Mutational analysis of a nanobody designed against an acyl carrier protein

The target was an acyl carrier protein from Streptomyces, with the sequence: MTSSAAPLTTTEGIQTWLRARVSHYVNIPVEQIRIDVRLTDYGMDSLAALTFSGEIEDEYGIEVPATMAWDHPTIVAISVLLRRRIDDAATAS

The starting nanobody, numbered sequentially and not by an antibody scheme, was: QVQLVESGGGLVQAGGSLRLSCAASGFTSTTGIRYWYRQAPGKEREWVAAIRLSDGVAEYADSVKGRFTISRDNAKNTVYLQMNSLKPEDTAVYYCYVNRGGNYWGQGTQVTVSA

The two are predicted to dock like this:
Amino acid sequence: MTSSAAPLTTTEGIQTWLRARVSHYVNIPVEQIRIDVRLTDYGMDSLAALTFSGEIEDEYGIEVPATMAWDHPTIVAISVLLRRRIDDAATAS
Amino acid sequence: QVQLVESGGGLVQAGGSLRLSCAASGFTSTTGIRYWYRQAPGKEREWVAAIRLSDGVAEYADSVKGRFTISRDNAKNTVYLQMNSLKPEDTAVYYCYVNRGGNYWGQGTQVTVSA
Repeated sequence: MTSSAAPLTTTEGIQTWLRARVSHYVNIPVEQIRIDVRLTDYGMDSLAALTFSGEIEDEYGIEVPATMAWDHPTIVAISVLLRRRIDDAATAS
Repeated sequence: QVQLVESGGGLVQAGGSLRLSCAASGFTSTTGIRYWYRQAPGKEREWVAAIRLSDGVAEYADSVKGRFTISRDNAKNTVYLQMNSLKPEDTAVYYCYVNRGGNYWGQGTQVTVSA
């Protein structure tokens, strides 16, 4: 860890990245993407949800359930899940 | 070099079935998403189905749910589209697609469903 970085794995970093990706999938400017709104309210469909889950796995090197967007329907809820999975992957020491 | 090659298209009567294959080469992967799209004459290319390779979870366009099944065989680097209960409106060129450092499309395979 370094004190000068804003690591992708902080809650803020994760939420920023998630907002950008949701913006892409729903074709809404990122500044209009709120972390406390259900993704389906932005019109996210099942293809986008599946694509999003695969991109998360690739970006963070973790596994997430295929049901992620249903079980954790907001960016804030997803960020809690990702933070936990990242922490779990890091606790090998 | 990434290549996708579809096969299995043809002419079939309404109510019939076809199985499409998409063999990938130039890379191997057990993660990521593979897709089927289709394009009917005079229409925009539309998404049909997608599969997550890590666990085989799939999603389908509403127009094909319950009739089409996407599957994968990671050992063969191949995805399949089983199309049942075919309708004339399923007539299209079917393409497989992957986004892997770029957009890669197969050549397409023609599916024609006669009344």

All structures and all changes in binding described here were computed, and none was measured.

The first variant combined Y35H in CDR1 with R52K in CDR2 and scored above the starting design. H35 lay against target T51, without the tyrosine's hydrogen bond to it or its contact with L47. K52 kept the arginine's salt bridge to target E57 and its hydrogen bond to the V64 backbone, and now packed against S53 instead of hydrogen bonding to it. Binder T31 and G32 also gained contacts with target E57. Neither mutation could be credited alone, and the pair became the working design.

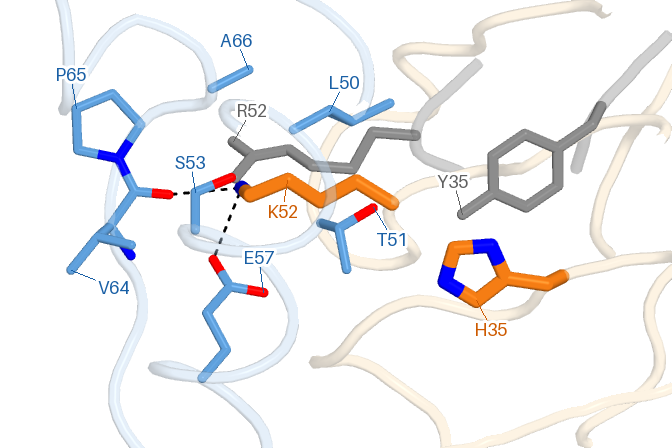
Binder mutations Y35H and R52K, with old side chains in gray, new ones in orange, and target residues including T51, S53, E57 and V64 in blue. Only one of the repeated predictions is pictured each time, with dashes for its possible hydrogen bonds; only those that persist from model to model count as bonds in the text.

E59M, in CDR2, scored far below the working design. Methionine covered the same target residues as the glutamate, S46, L47 and L50, but lost the hydrogen bond to S46. Binder I33 also lost its contact with target T51 and its backbone bond to D58. Despite the neighbouring leucines, this position appeared to need a polar partner for the serine, and the glutamate was retained.

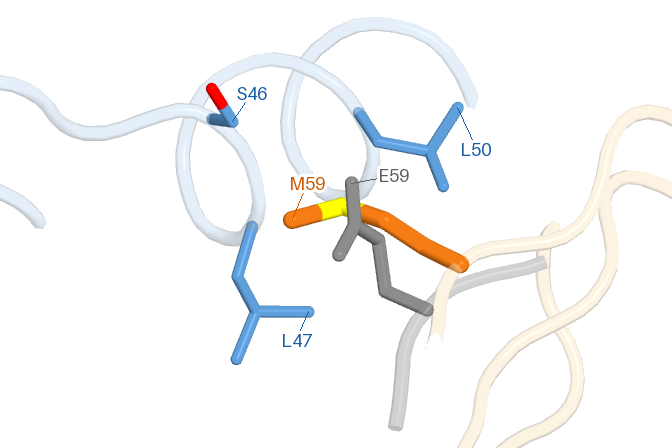
Binder mutation E59M beside target S46, L47 and L50.

The CDR1 mutation T31V scored above the working design and was carried forward. Threonine had rested against target E57 and E63, whereas valine rested against E57 alone. The two side chains are similar in shape, and replacing a hydroxyl that made no hydrogen bond to the target may have lowered the cost of burial. The contacts themselves did not explain the gain.

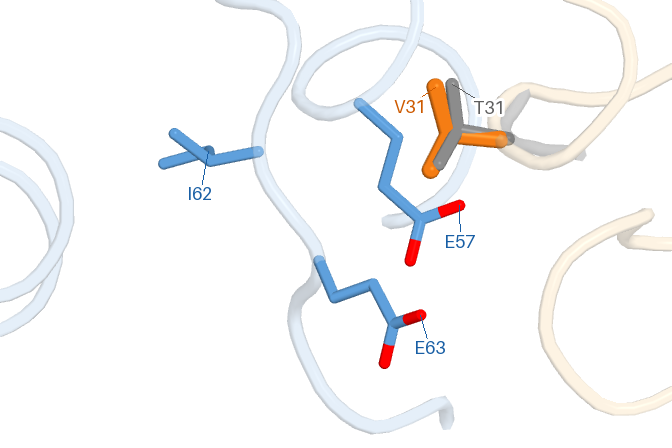
Binder mutation T31V with target E57, I62 and E63.

A variant carrying R34S in CDR1 and R100P in CDR3 scored well below the working design. Both arginines had met target D58, R34 through a salt bridge and R100 through packing. Serine made no lasting contact, and proline only grazed the aspartate. The backbone of binder G101 gained a hydrogen bond to D58, while that of I33 lost one. Removing two positive charges from an acidic surface was a plausible cause, although the share of each mutation was unknown. Both were discarded.

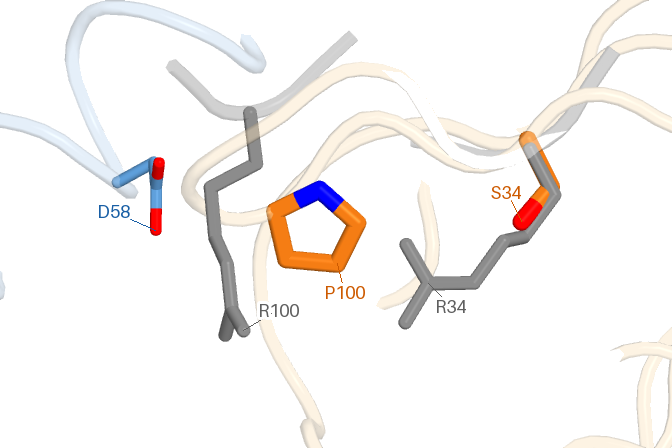
Binder mutations R34S and R100P near target D58, with the earlier binder superimposed on the new pose.

With N99D in CDR3, the design scored far below its parent. Asparagine had packed against target E55. Aspartate did so too and added a salt bridge to target R21, but it brought a negative charge close to the E55 carboxylate. That repulsion probably outweighed the new ion pair, and the mutation was dropped.

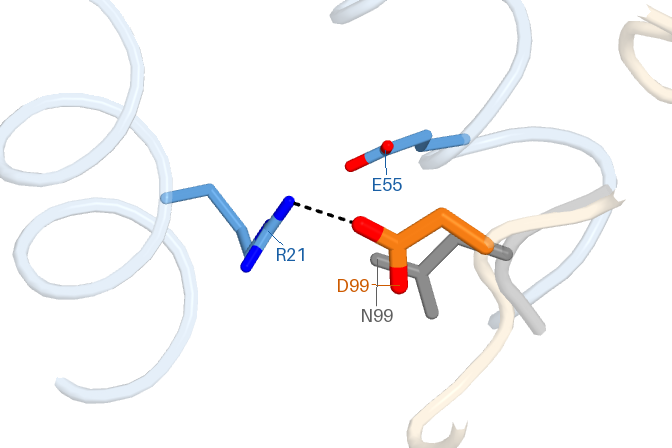
Binder mutation N99D with target R21 and E55.

I33L, in CDR1, also scored far below the working design. Isoleucine had sat against target L50, T51 and G54, with its backbone hydrogen bonded to D58. The leucine variant could not be placed reliably on the target, so its contacts were unknown. Because the two residues differ in branching and not in size, the result suggested a close shape requirement where the glycine leaves the helix surface exposed. Isoleucine was kept.

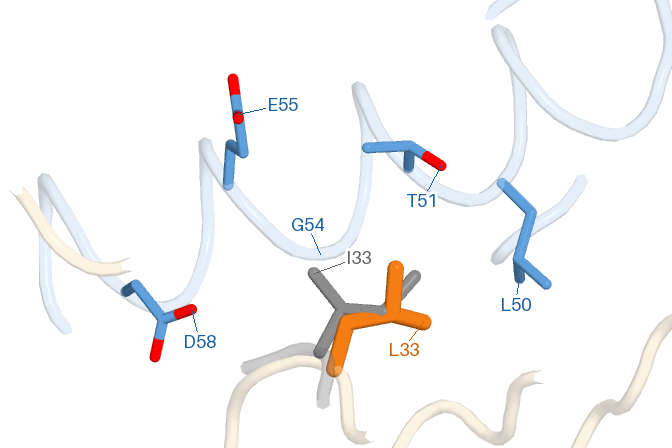
Binder mutation I33L with target L50, T51, G54, E55 and D58.

The variant with R100Y in CDR3 scored below the working design and was set aside. Tyrosine packed against target D58, as arginine had, but the neighbouring binder N99 lost its contact with target E55. The ring thus preserved packing at its own position while giving up a positive charge, which was likely useful on such an acidic stretch of helix.

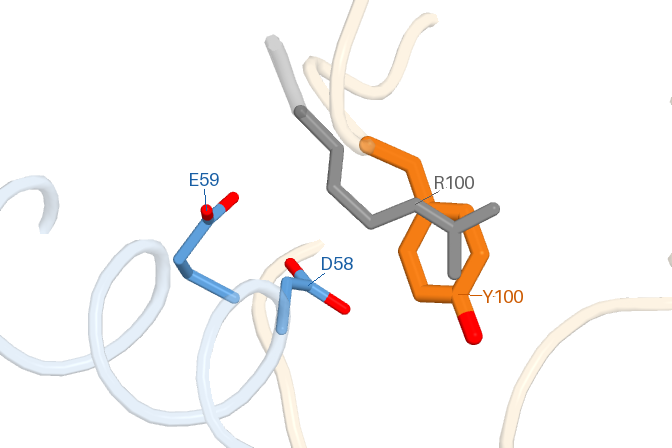
Binder mutation R100Y beside target D58 and E59.

Together, D55S in CDR2 and N99P in CDR3 scored below the working design. Binder D55 had only brushed target A66, and serine made no persistent contact. P99 kept the contact with target E55 and added one with T51, but binder I33, K52 and V57 lost their packing against target T51, S53 and L50, respectively. Proline's constrained backbone may have shifted the fit, though its effect could not be separated from that of D55S. Neither was adopted.

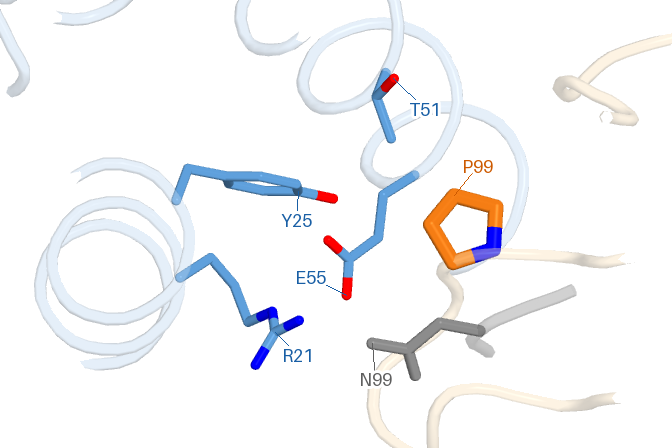
Binder mutation N99P with target R21, Y25, T51 and E55.

The CDR3 pair V98A and G101S scored about level with the working design, which remained unchanged. Valine had made only marginal contact with target D58, and alanine made no stable contact. At position 101, serine hydrogen bonded to target E59, as the glycine backbone had. Trading one hydrogen bond for another while losing a marginal contact was consistent with the neutral result.

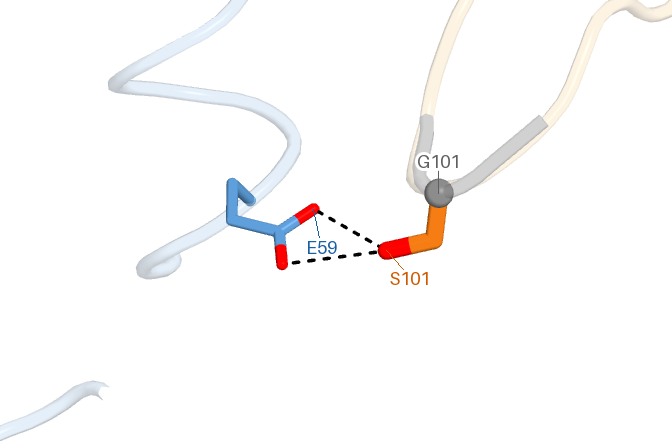
Binder mutation G101S beside target E59.

A50L, in CDR2, scored below the working design. The alanine had no sustained contact with the target, whereas leucine reached target L47 and L50. Although this pairing was chemically well matched, binder K52 lost its packing against target S53. The larger side chain may have crowded its neighbours, and it was not retained.

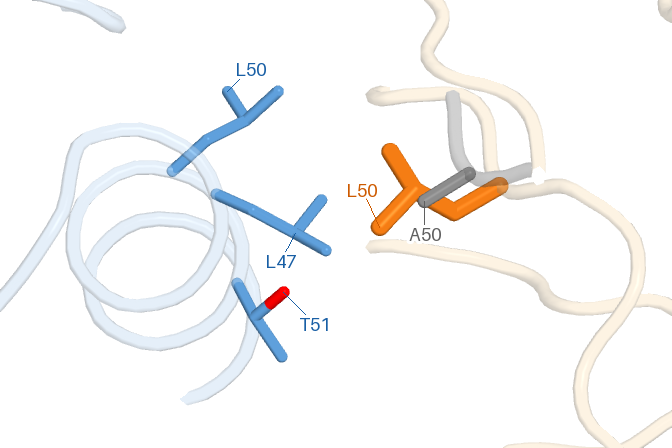
Binder mutation A50L facing target L47, L50 and T51.

At the same position, A50M scored far below the working design. Methionine likewise reached target L47 and L50, which alanine had not, but binder I33 and K52 both lost contact with target L50, and binder H35 with target T51. Both larger residues therefore gained contacts at the expense of existing ones. Alanine was kept, its small size apparently leaving room for the surrounding side chains to settle.

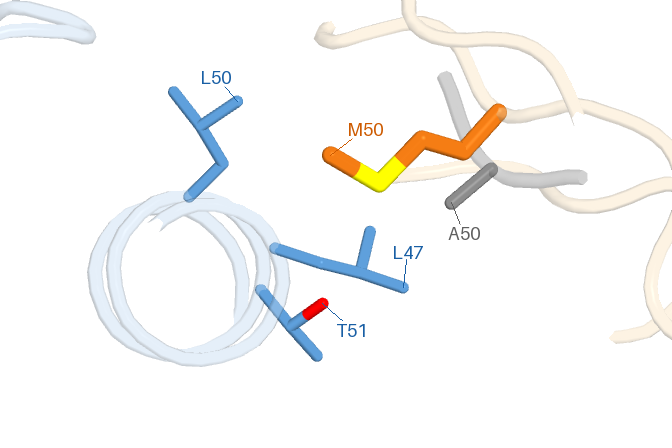
Binder mutation A50M facing target L47, L50 and T51.

Combining K52V in CDR2 with R100N in CDR3 gave a variant that scored far below the working design. K52 had linked target E57 and the V64 backbone while packing against L50, S53, G54 and A66, and R100 had rested on target D58. No dependable pose emerged for the variant. The loss of two positive charges and of the lysine's reach could account for this, but neither mutation was isolated, and both were rejected.

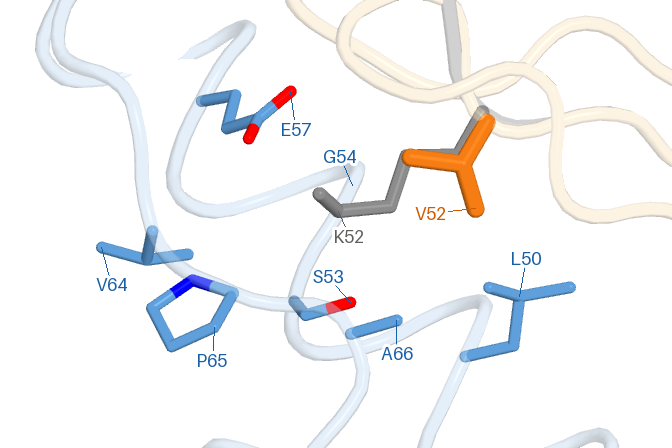
Binder mutation K52V near target L50, S53, E57, V64 and A66, with the variant superimposed on the earlier design's pose.

K52L on its own scored below the working design. Leucine preserved the hydrophobic contacts with target L50 and A66, but lost those with S53 and G54, the salt bridge to E57 and the hydrogen bond to the V64 backbone. The site appeared to use both parts of the lysine, its hydrocarbon stem for packing and its charged tip for polar bonds, so K52 stayed.

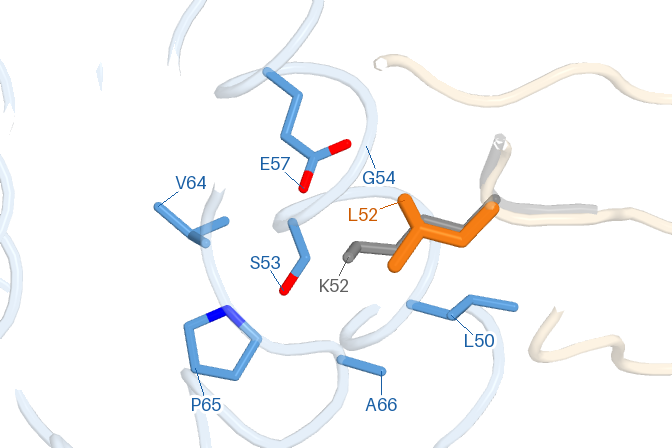
Binder mutation K52L with target L50, S53, G54, E57, V64 and A66.

The CDR3 mutation N99Y scored above the working design and was incorporated into it. Asparagine had packed against target E55 alone, while tyrosine lay against both E55 and R21. A broad, uncharged ring could plausibly cover these oppositely charged side chains without the repulsion that aspartate had introduced.

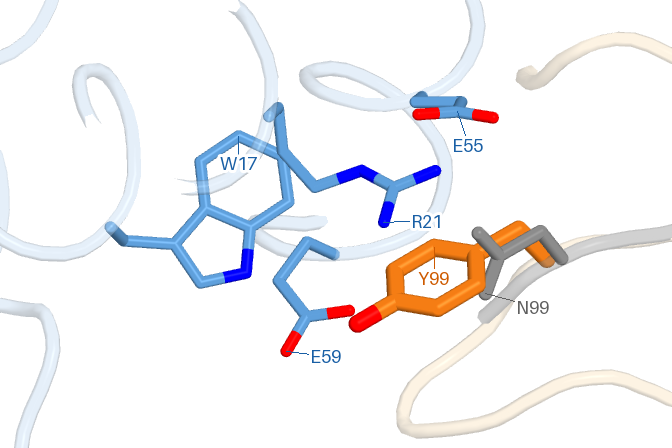
Binder mutation N99Y with target W17, R21, E55 and E59.

A58G, in CDR2, scored below the new working design. Alanine had scarcely reached target L50, and glycine had no steady contact. Losses also appeared elsewhere: binder I33 and V57 no longer packed against target E55 and L50, respectively, and binder S54 lost its hydrogen bond to target E57. Glycine may have loosened the backbone that positioned CDR2, and alanine was retained.

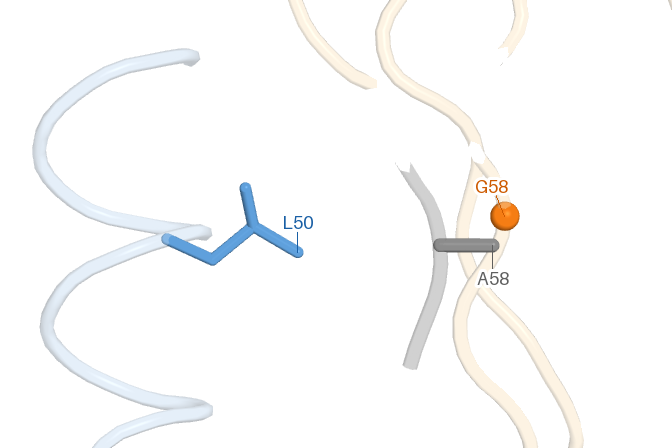
Binder mutation A58G near target L50.

A variant with D55R in CDR2 and Y99D in CDR3 scored far below the working design. Where binder D55 had only skimmed target A66, arginine formed a salt bridge to target E63, and binder S54 and K52 gained hydrogen bonds. D99 replaced the tyrosine's packing on target R21 with a salt bridge, but again placed a like charge beside E55, and binder I33 lost contact with target T51 and E55. The earlier N99D result made the aspartate the likelier cause, leaving the value of D55R unresolved. Neither mutation was kept.

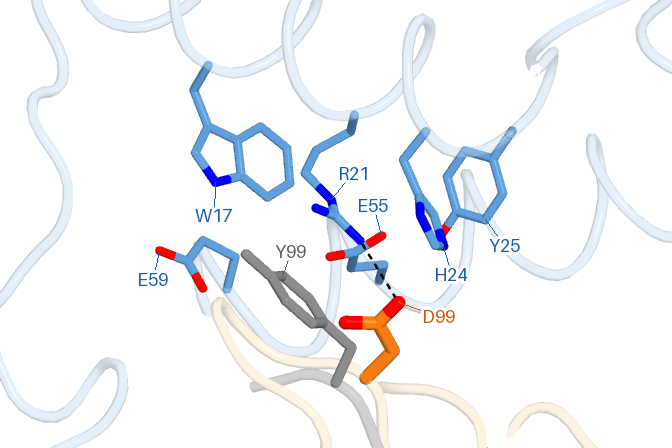
Binder mutation Y99D with target residues including W17, R21, Y25 and E55.

V57T, in CDR2, scored roughly the same as the working design and was not adopted. Threonine packed against target L50 and A66 just as valine had. Their shared branched shape seemed sufficient here, with the hydroxyl bringing no evident benefit or penalty.

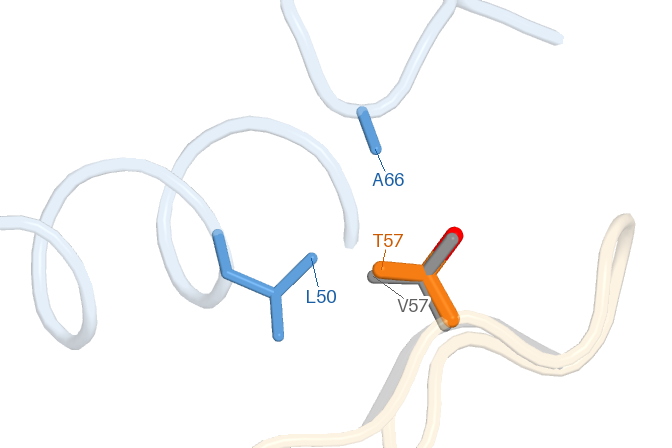
Binder mutation V57T with target L50 and A66.

The best design overall carried T31V, Y35H, R52K and N99Y. It scored far above the starting nanobody, and its interface was predicted with confidence. Its sequence was: QVQLVESGGGLVQAGGSLRLSCAASGFTSTVGIRHWYRQAPGKEREWVAAIKLSDGVAEYADSVKGRFTISRDNAKNTVYLQMNSLKPEDTAVYYCYVYRGGNYWGQGTQVTVSA

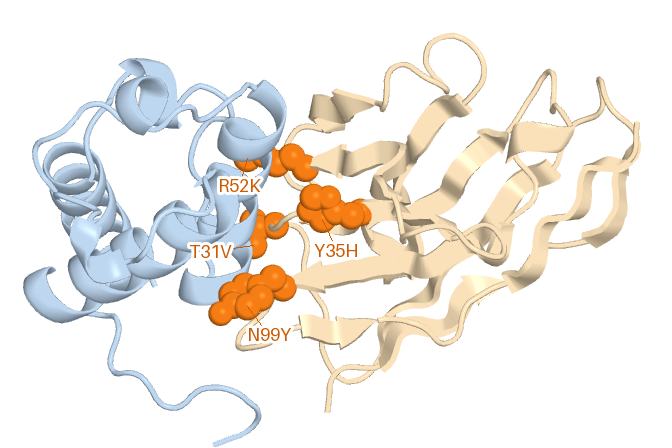
The final complex, with the target in pale blue, the binder in pale orange and the side chains that differ from the start as orange spheres.

Taken together, the predictions favored a binder that fitted closely against the target helix running from S46 to E59. Around target L47, L50, T51 and G54, the modelled interface rested on binder I33, H35, framework W47 and V57. Position 33 favored isoleucine over leucine, position 57 accepted valine or threonine, and position 50 was best left small. Binder E59 supplied a hydrogen bond to target S46 that methionine could not replace.

The acidic part of the helix favored long, positively charged side chains: binder K52 reaching target E57 and the V64 backbone, and R34 and R100 forming salt bridges with target D58 in the final model, although R34 was never tested alone. Uncharged residues were favored at the margins, with valine at binder position 31 beside target E57 and E63, and tyrosine at position 99 across target R21 and E55. The predictions argued against an acidic side chain next to target E55, removal of the basic residues, added bulk at binder position 50 and glycine at binder position 58. New contacts, even salt bridges, did not ensure better predicted binding when they came with a like-charge clash or displaced existing packing.